# Fitting a minibinder to a tetratricopeptide repeat protein

This site on a tetratricopeptide repeat protein mixes oily side chains with charged and polar ones. A binder must cover nonpolar surface without stranding polar groups away from water. The candidate is a helical, 78-residue minibinder.

Target: MDKSLDTRIGQILAQQLPPQASAKALNELGKQYQEQQDLDAAIACWEQSMACYGKPGFAQAQLMKAYNARRRQCSEAGDGKGLEQYSEKIDALMQQSKDAIRYGF

Starting binder: NSEEDIENFLEGNIDFARDAIRNIEKGIDSKFDELSELYRELEKKEREFTPEQRRLLAKLRREIRRLRAKIEEARAAA

Predicted structure:
């Protein structure tokens, strides 16, 4: 609450670290939000991590788990729009992972 | 591309497959197809993997096979 999620992400990006180092910092920030049980903030951090360094690894693994958990919650609540949205996020993540594998780890 | 990153990736997909086995839901066929293709891409790189990475890859293959069987079981019951 003292700083917005966008501000904290922006501070990491402003350091102009190499892509893999930026992704590692964002992975750790996402872990902090996960520990606070703020899964939405954790997801945002890990999505930004994948944007910085889109190769398979920690962020991809955590996003797969998080999207599936959200998808199931939507299904149980009868939220068809949410179910579709998270299904699409899983599809996009899998496609991104396949592309990364094809063109090098 | 550390050994840890590849191991994390493989474990994440194993966990995804296991969760899907427990919670067969609408749209799982599409997810199964994507996971199977992802496995095929990984298999092409197998010779570059460490023994532990190959072990995890084999585990992923087994979970994918179990997921397919579970999907077919659910269809037969429908």
């Amino acid at each position: 609450m003292d700083k917005s999620l966008d501000t904290r992400i922006g501070q990491i990006l402003a350091q102009q670290l190499p892509p893999q180092a930026s992704a590692k910092a964002l992975n750790e920030l996402g872990k902090q939000y996960q520990e606070q049980q703020d899964l939405d903030a954790a997801i945002a951090c890990w999505e930004q991590s994948m944007a910085c360094y889109g190769k398979p690894g920690f962020a991809q693994a955590q996003l797969m788990k998080a999207y599936n958990a959200r998808r199931r919650q939507c299904s149980e609540a009868g939220d068809g729009k949410g179910l579709e949205q998270y299904s699409e996020k899983i599809d996009a993540l899998m496609q991104q992972s396949k592309d990364a594998i094809r063109y090098g780890f | 591309n550390s050994e840890e990153d590849i191991e994390n990736f493989l474990e994440g997909n194993i966990d995804f497959a296991r969760d899907a086995i427990r919670n067969i839901e609408k749209g799982i066929d599409s997810k199964f197809d994507e996971l199977s293709e992802l496995y095929r891409e990984l298999e092409k790189k197998e010779r570059e993997f460490t023994p532990e990475q190959r072990r995890l890859l084999a585990k992923l293959r087994r979970e994918i096979r179990r997921l397919r069987a579970k999907i077919e079981e659910a269809r037969a019951a429908a």

All structures and binding effects here are computed rather than measured, and they may be mistaken. Each trial makes one or two swaps in the template, meaning the best design so far. In what follows, residues numbered below 50 are the binder's, and those above 50 are the target's.

## Trial 1: D5Q+F9E

Q: What does D5Q+F9E, in the first helix, do?

A: It brings a large predicted loss. D5 rests against target G57, and F9 against P56, Q60, S97 and I101, but the variant has no reliable binding position. Burying a charge in place of the ring is probably costly, though the swaps are not separated.

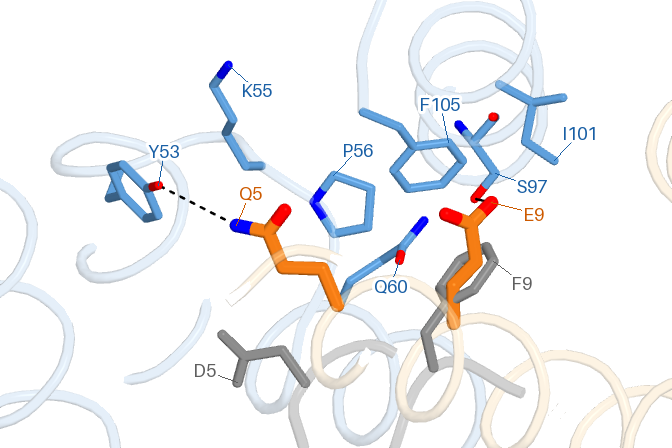
F9E and D5Q near target P56, Q60, S97 and I101, with old side chains gray, new ones orange and target residues blue. The close-ups each come from a single predicted structure, whose polar contacts are dashed; the discussion ignores those that don't recur across predictions.

## Trial 2: S30N+L42Q

Q: How does S30N+L42Q, in a loop and the second helix, fare?

A: Computed binding goes down, and the binder's placement becomes uncertain. S30 only grazes target D91, whereas L42 lies against I101 and F105, so making that leucine polar is the likelier cause.

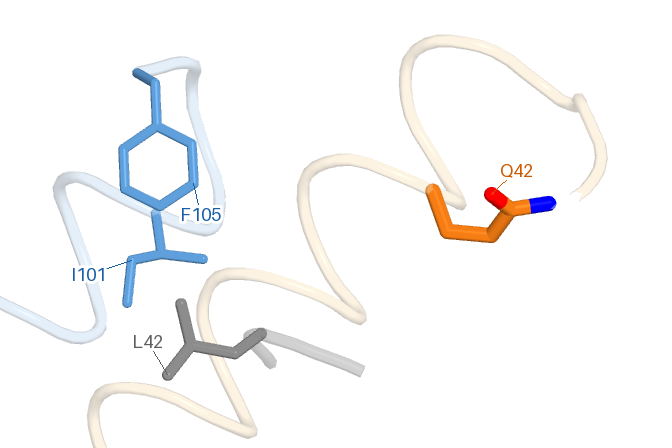
L42Q beside target I101 and F105, with the variant laid onto the earlier pose.

## Trial 3: E41N+F49R

Q: What about E41N+F49R, in the second helix and the following loop?

A: The pair is computed to be strongly unfavorable, with no dependable docking. In the template, E41 forms a salt bridge with target R102, and F49 meets F105. One swap removes a complementary charge and the other an aromatic partner, so either could matter.

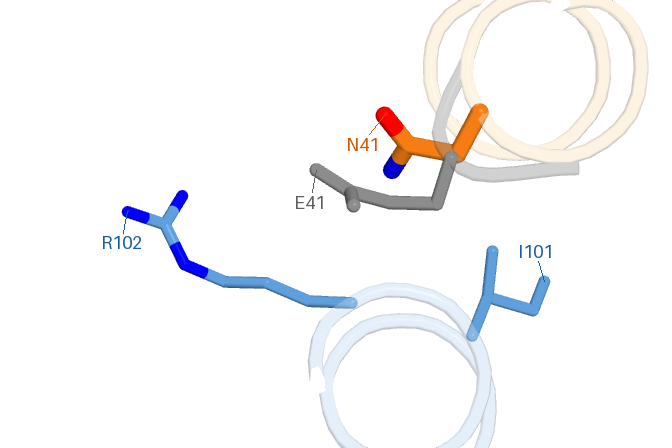
E41N beside target I101 and R102.

## Trial 4: F16G+L38D

Q: What follows from F16G+L38D, in the first and second helices?

A: Computed binding falls steeply, and no clear pose remains. F16 covers target M64, N68, I90 and M94, while L38 touches K98 and I101. Glycine presumably leaves a hollow, and aspartate puts charge beside nonpolar surface.

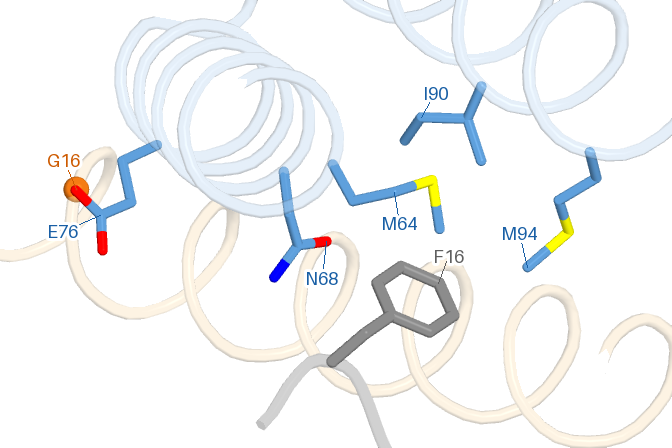
F16G near target M64, N68, I90 and M94, with the variant laid onto the earlier pose.

## Trial 5: L42F

Q: How does L42F, in the second helix, compare?

A: It is inferior by the score. Phenylalanine touches target I101 and F105 just as leucine does, so the contacts do not explain the drop. Shape may matter here as well as oiliness.

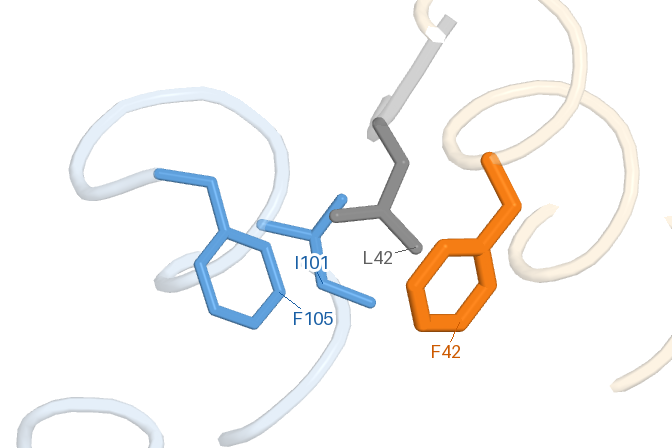
L42F next to target I101 and F105.

## Trial 6: K31V+E41Y

Q: What comes of K31V+E41Y, in a loop and the second helix?

A: The result is a predicted loss. Valine gives up K31's salt bridge to target D91 and its packing against S87 and I90. Y41 hydrogen-bonds to R102, but that arginine loses its bridges to both E41 and E37. The missing charge pairs plausibly outweigh the ring's contacts.

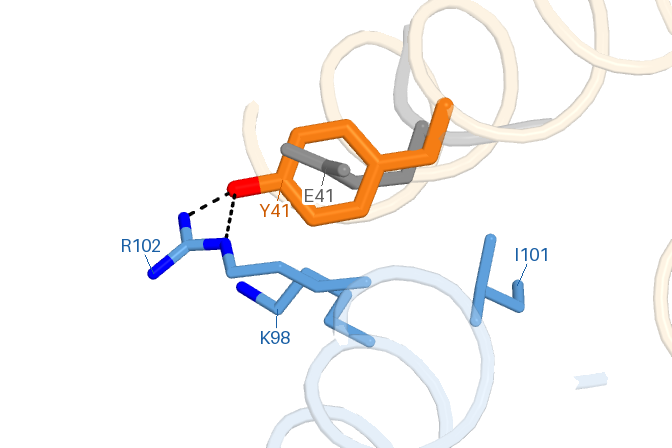
E41Y among target K98, I101 and R102.

## Trial 7: F9Q

Q: What does the first-helix swap F9Q do?

A: It causes a large predicted loss. The ring that spans target P56, Q60, S97 and I101 is gone, and the binder cannot be placed reliably. Since glutamine is uncharged, polarity itself seems unwelcome here.

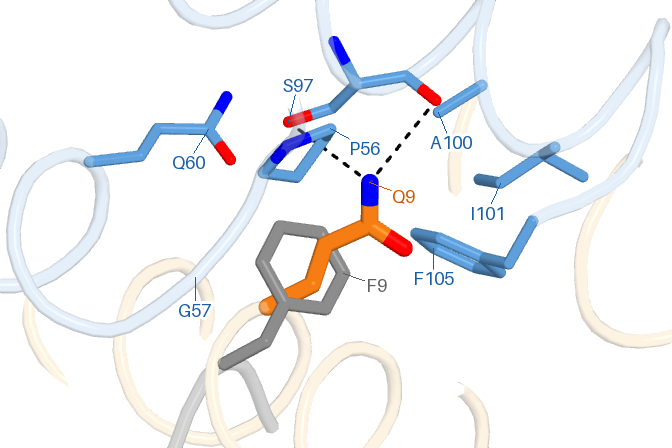
F9Q near target P56, Q60, S97 and I101.

## Trial 8: N13Y+E34Q

Q: How does N13Y+E34Q, in the first and second helices, turn out?

A: It gives a large predicted gain and becomes the template. N13 hardly reaches the target, but Y13 lies against M64, M94 and S97 and hydrogen-bonds to S97. Q34 keeps its M94 contact and trades a salt bridge with K98 for a hydrogen bond to D91. Tyrosine probably fills unused space, although neither swap is tested alone.

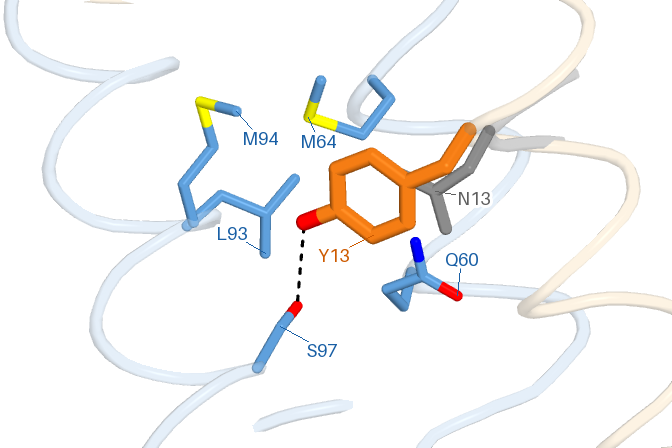
N13Y among target Q60, M64, M94 and S97.

## Trial 9: F16N

Q: What is the effect of F16N, in the first helix?

A: It is far inferior by the score. Asparagine still touches target M64 and hydrogen-bonds to N68, but both it and K31 lose contact with I90. A polar bond appears to be poor compensation for the ring's nonpolar coverage.

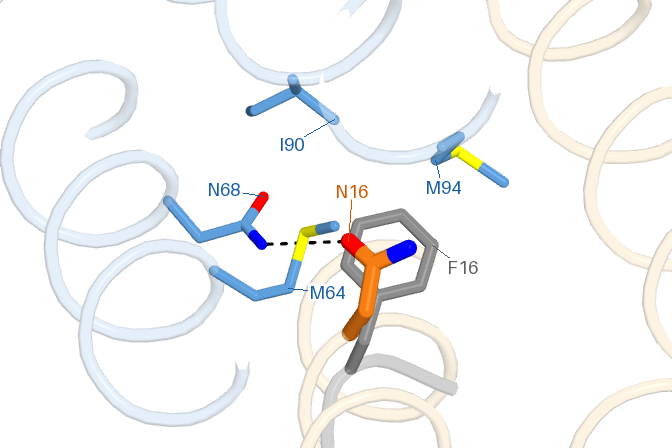
F16N facing target M64, N68, I90 and M94.

## Trial 10: F9M

Q: And F9M, in the same helix?

A: Computed binding goes up, and M9 joins the template. Methionine keeps target P56 and F105 while giving up Q60, S97 and I101, and Y13 now touches and hydrogen-bonds to Q60. A flexible nonpolar chain may preserve the oily contact while making room for the tyrosine.

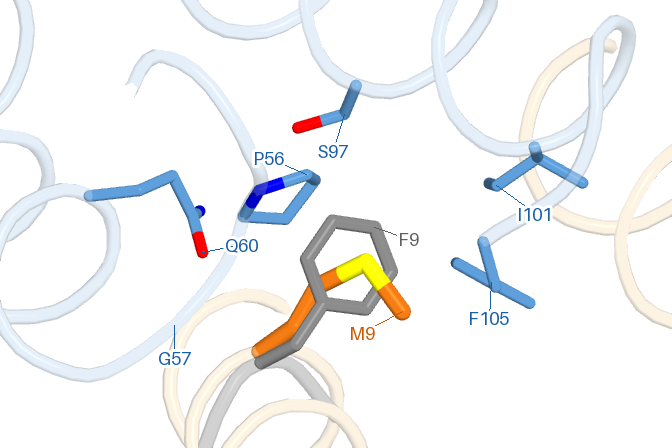
F9M near target P56, Q60 and F105.

## Trial 11: I6T

Q: What happens with I6T, early in the first helix?

A: Computed binding is essentially unchanged, and the template keeps I6. Both side chains touch target F105, suggesting that a smaller branched residue suffices.

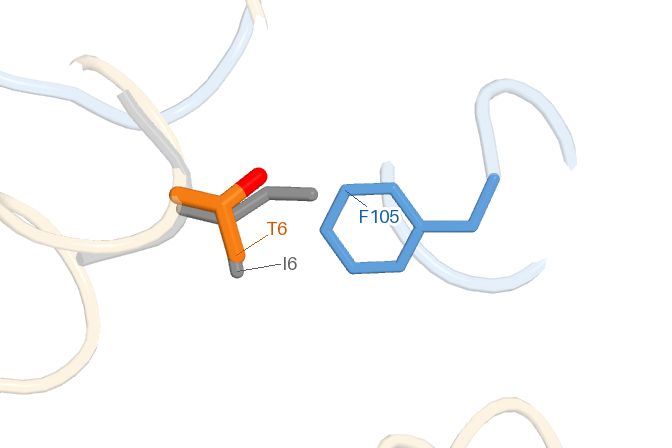
I6T beside target F105.

## Trial 12: M9F+E25P

Q: How does M9F+E25P, both in the first helix, fare?

A: It is computed to be unfavorable. F9 reclaims target Q60 and Y13 loses it, undoing the rearrangement of trial 10. Proline touches R71 but forfeits E25's salt bridges to R71 and R72, and it may strain the helix. Both swaps could contribute.

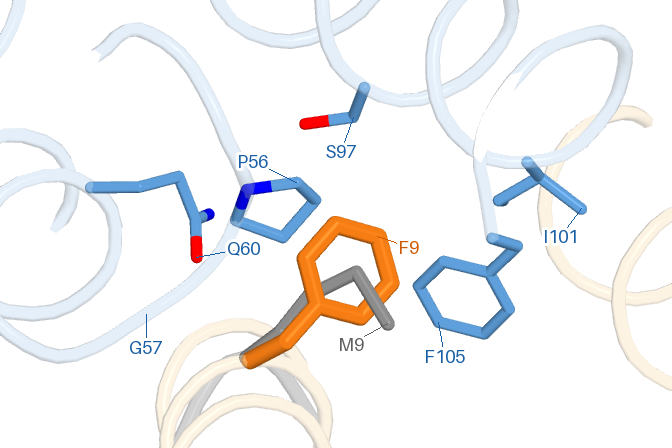
M9F near target P56, Q60, S97, I101 and F105.

## Trial 13: F16Y+D19S

Q: What does the first-helix pair F16Y+D19S yield?

A: It is about level by the score and is not kept. Y16 retains target M64, N68 and M94, though not I90. S19 still bonds to N68 and replaces the R72 salt bridge with a hydrogen bond. Keeping a ring and polar links may be enough.

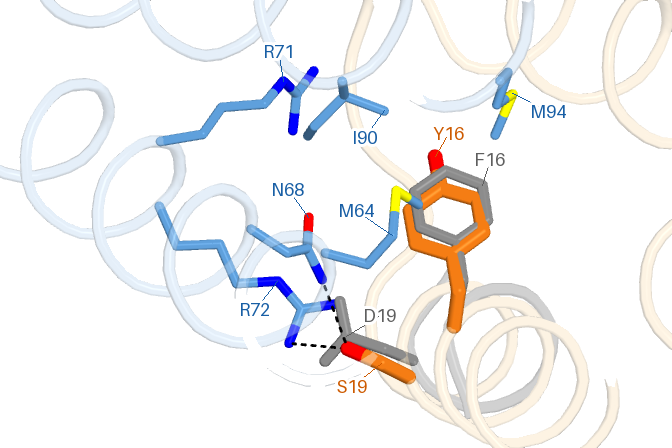
F16Y and D19S near target M64, N68, R72 and M94.

## Trial 14: F16M+K31S

Q: What about F16M+K31S, in the first helix and the following loop?

A: Computed binding drops sharply. M16 misses target I90, while serine abandons K31's contacts with S87, I90 and D91. Y13 also loses packing against M94 and S97. Uncovering I90 echoes trial 9, but the two swaps' shares are unknown.

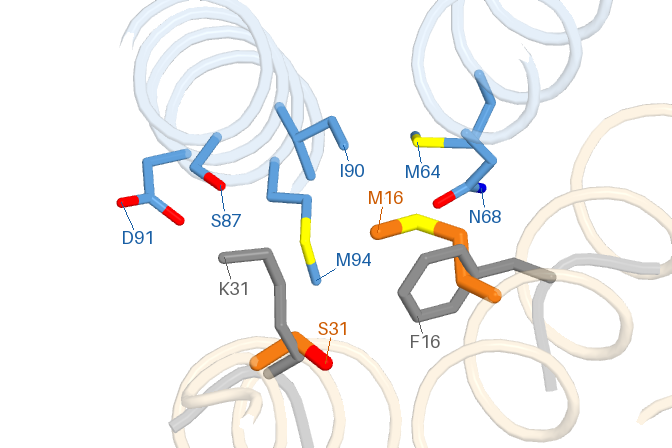
F16M and K31S near target M64, S87, I90 and D91.

## Trial 15: A17T+A20Q

Q: What results from A17T+A20Q, in the first helix?

A: It is computed to be favorable, and both swaps enter the template. Neither alanine has a lasting target contact, nor does T17. The binder's Q20, however, hydrogen-bonds to target N68 and R71, and N23 gains a bond to N68 as D19 loses one. Glutamine's reach is the likely explanation, though it is not isolated.

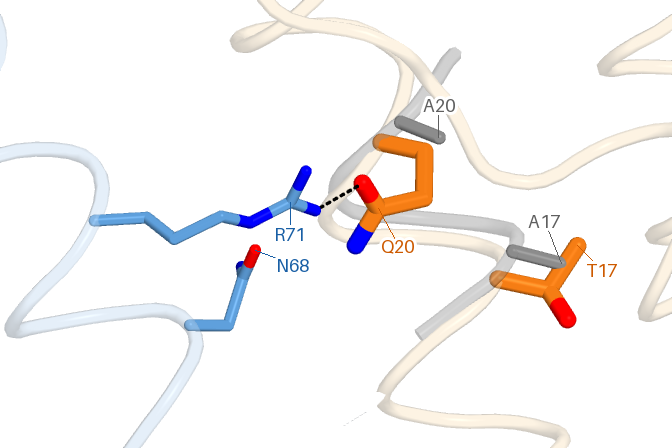
A20Q and A17T with target N68 and R71.

## Trial 16: Q34M

Q: How does Q34M, in the second helix, compare?

A: Predicted binding holds steady, so Q34 stays. Methionine keeps target M94 and rests against D91 without the hydrogen bond. Added packing may offset that lost bond.

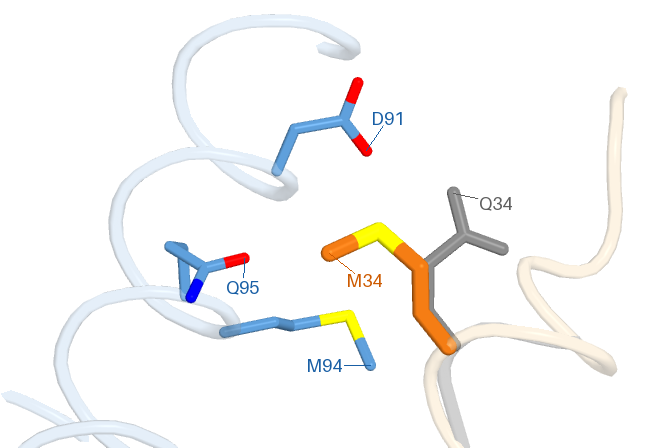
Q34M beside target D91, M94 and Q95.

## Trial 17: N8F+E37R

Q: What does N8F+E37R, in the first and second helices, do?

A: It is computed to be roughly neutral, leaving the template as it is. F8 touches target G57 and F58, as N8 does. R37 turns a salt bridge with K98 into a meeting of like charges. New contacts elsewhere, including D19's bond to N68, may compensate.

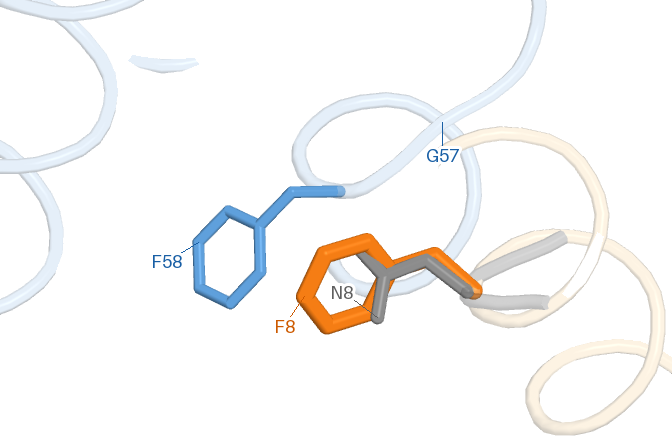
N8F beside target G57 and F58.

## Trial 18: K26V+D29Y

Q: How does K26V+D29Y, in the first helix and the following loop, turn out?

A: It brings a predicted loss. K26 lies along target R72 and pairs with E76, while D29 has a backbone hydrogen bond to R71. Neither replacement keeps a steady contact, which probably loosens this polar end of the interface.

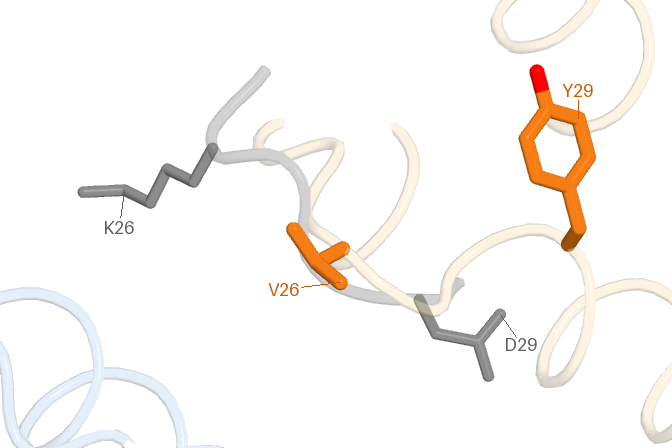
K26V and D29Y, with the old binder laid onto the new pose and no target residue near enough to draw.

## What this target wants

The best design carries F9M+N13Y+A17T+A20Q+E34Q. It is far superior to the start by the score, and its interface is predicted with confidence.

Final binder: NSEEDIENMLEGYIDFTRDQIRNIEKGIDSKFDQLSELYRELEKKEREFTPEQRRLLAKLRREIRRLRAKIEEARAAA

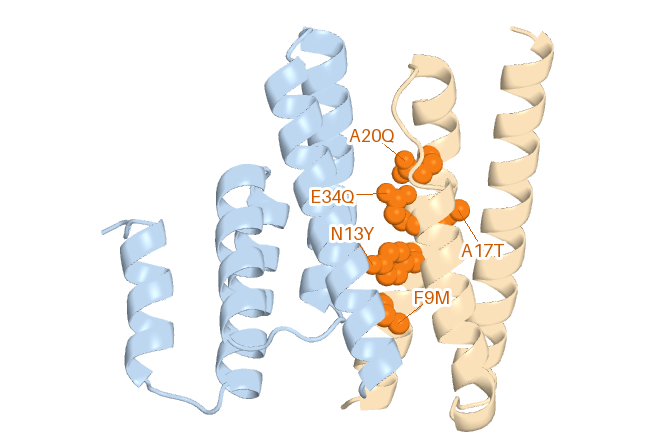
The final complex, with the target pale blue, the binder pale orange and side chains that differ from the start as orange spheres.

The predictions favor a largely nonpolar core built on binder positions 9, 13 and 16. Position 9 needs an oily side chain near target P56 and F105, with methionine preferred when Y13 is present. That tyrosine covers M64 and M94 while bonding to Q60 and S97. Position 16 does best with an aromatic ring near M64 and I90, and leucine suits position 42 beside I101.

Around this core, the favored designs offer polar partners: Q20 for target N68 and R71, K26 for E76, K31 and Q34 for D91, and E41 for R102. That evidence comes mostly from paired swaps, and positions 6, 8, 19, 34 and 37 show some tolerance.

The predictions argue against polar replacements at 9, losing the ring at 16 and enlarging 42. Less directly, they also disfavor adding charge at 38 or 49 and removing the salt bridges at 26, 31 and 41.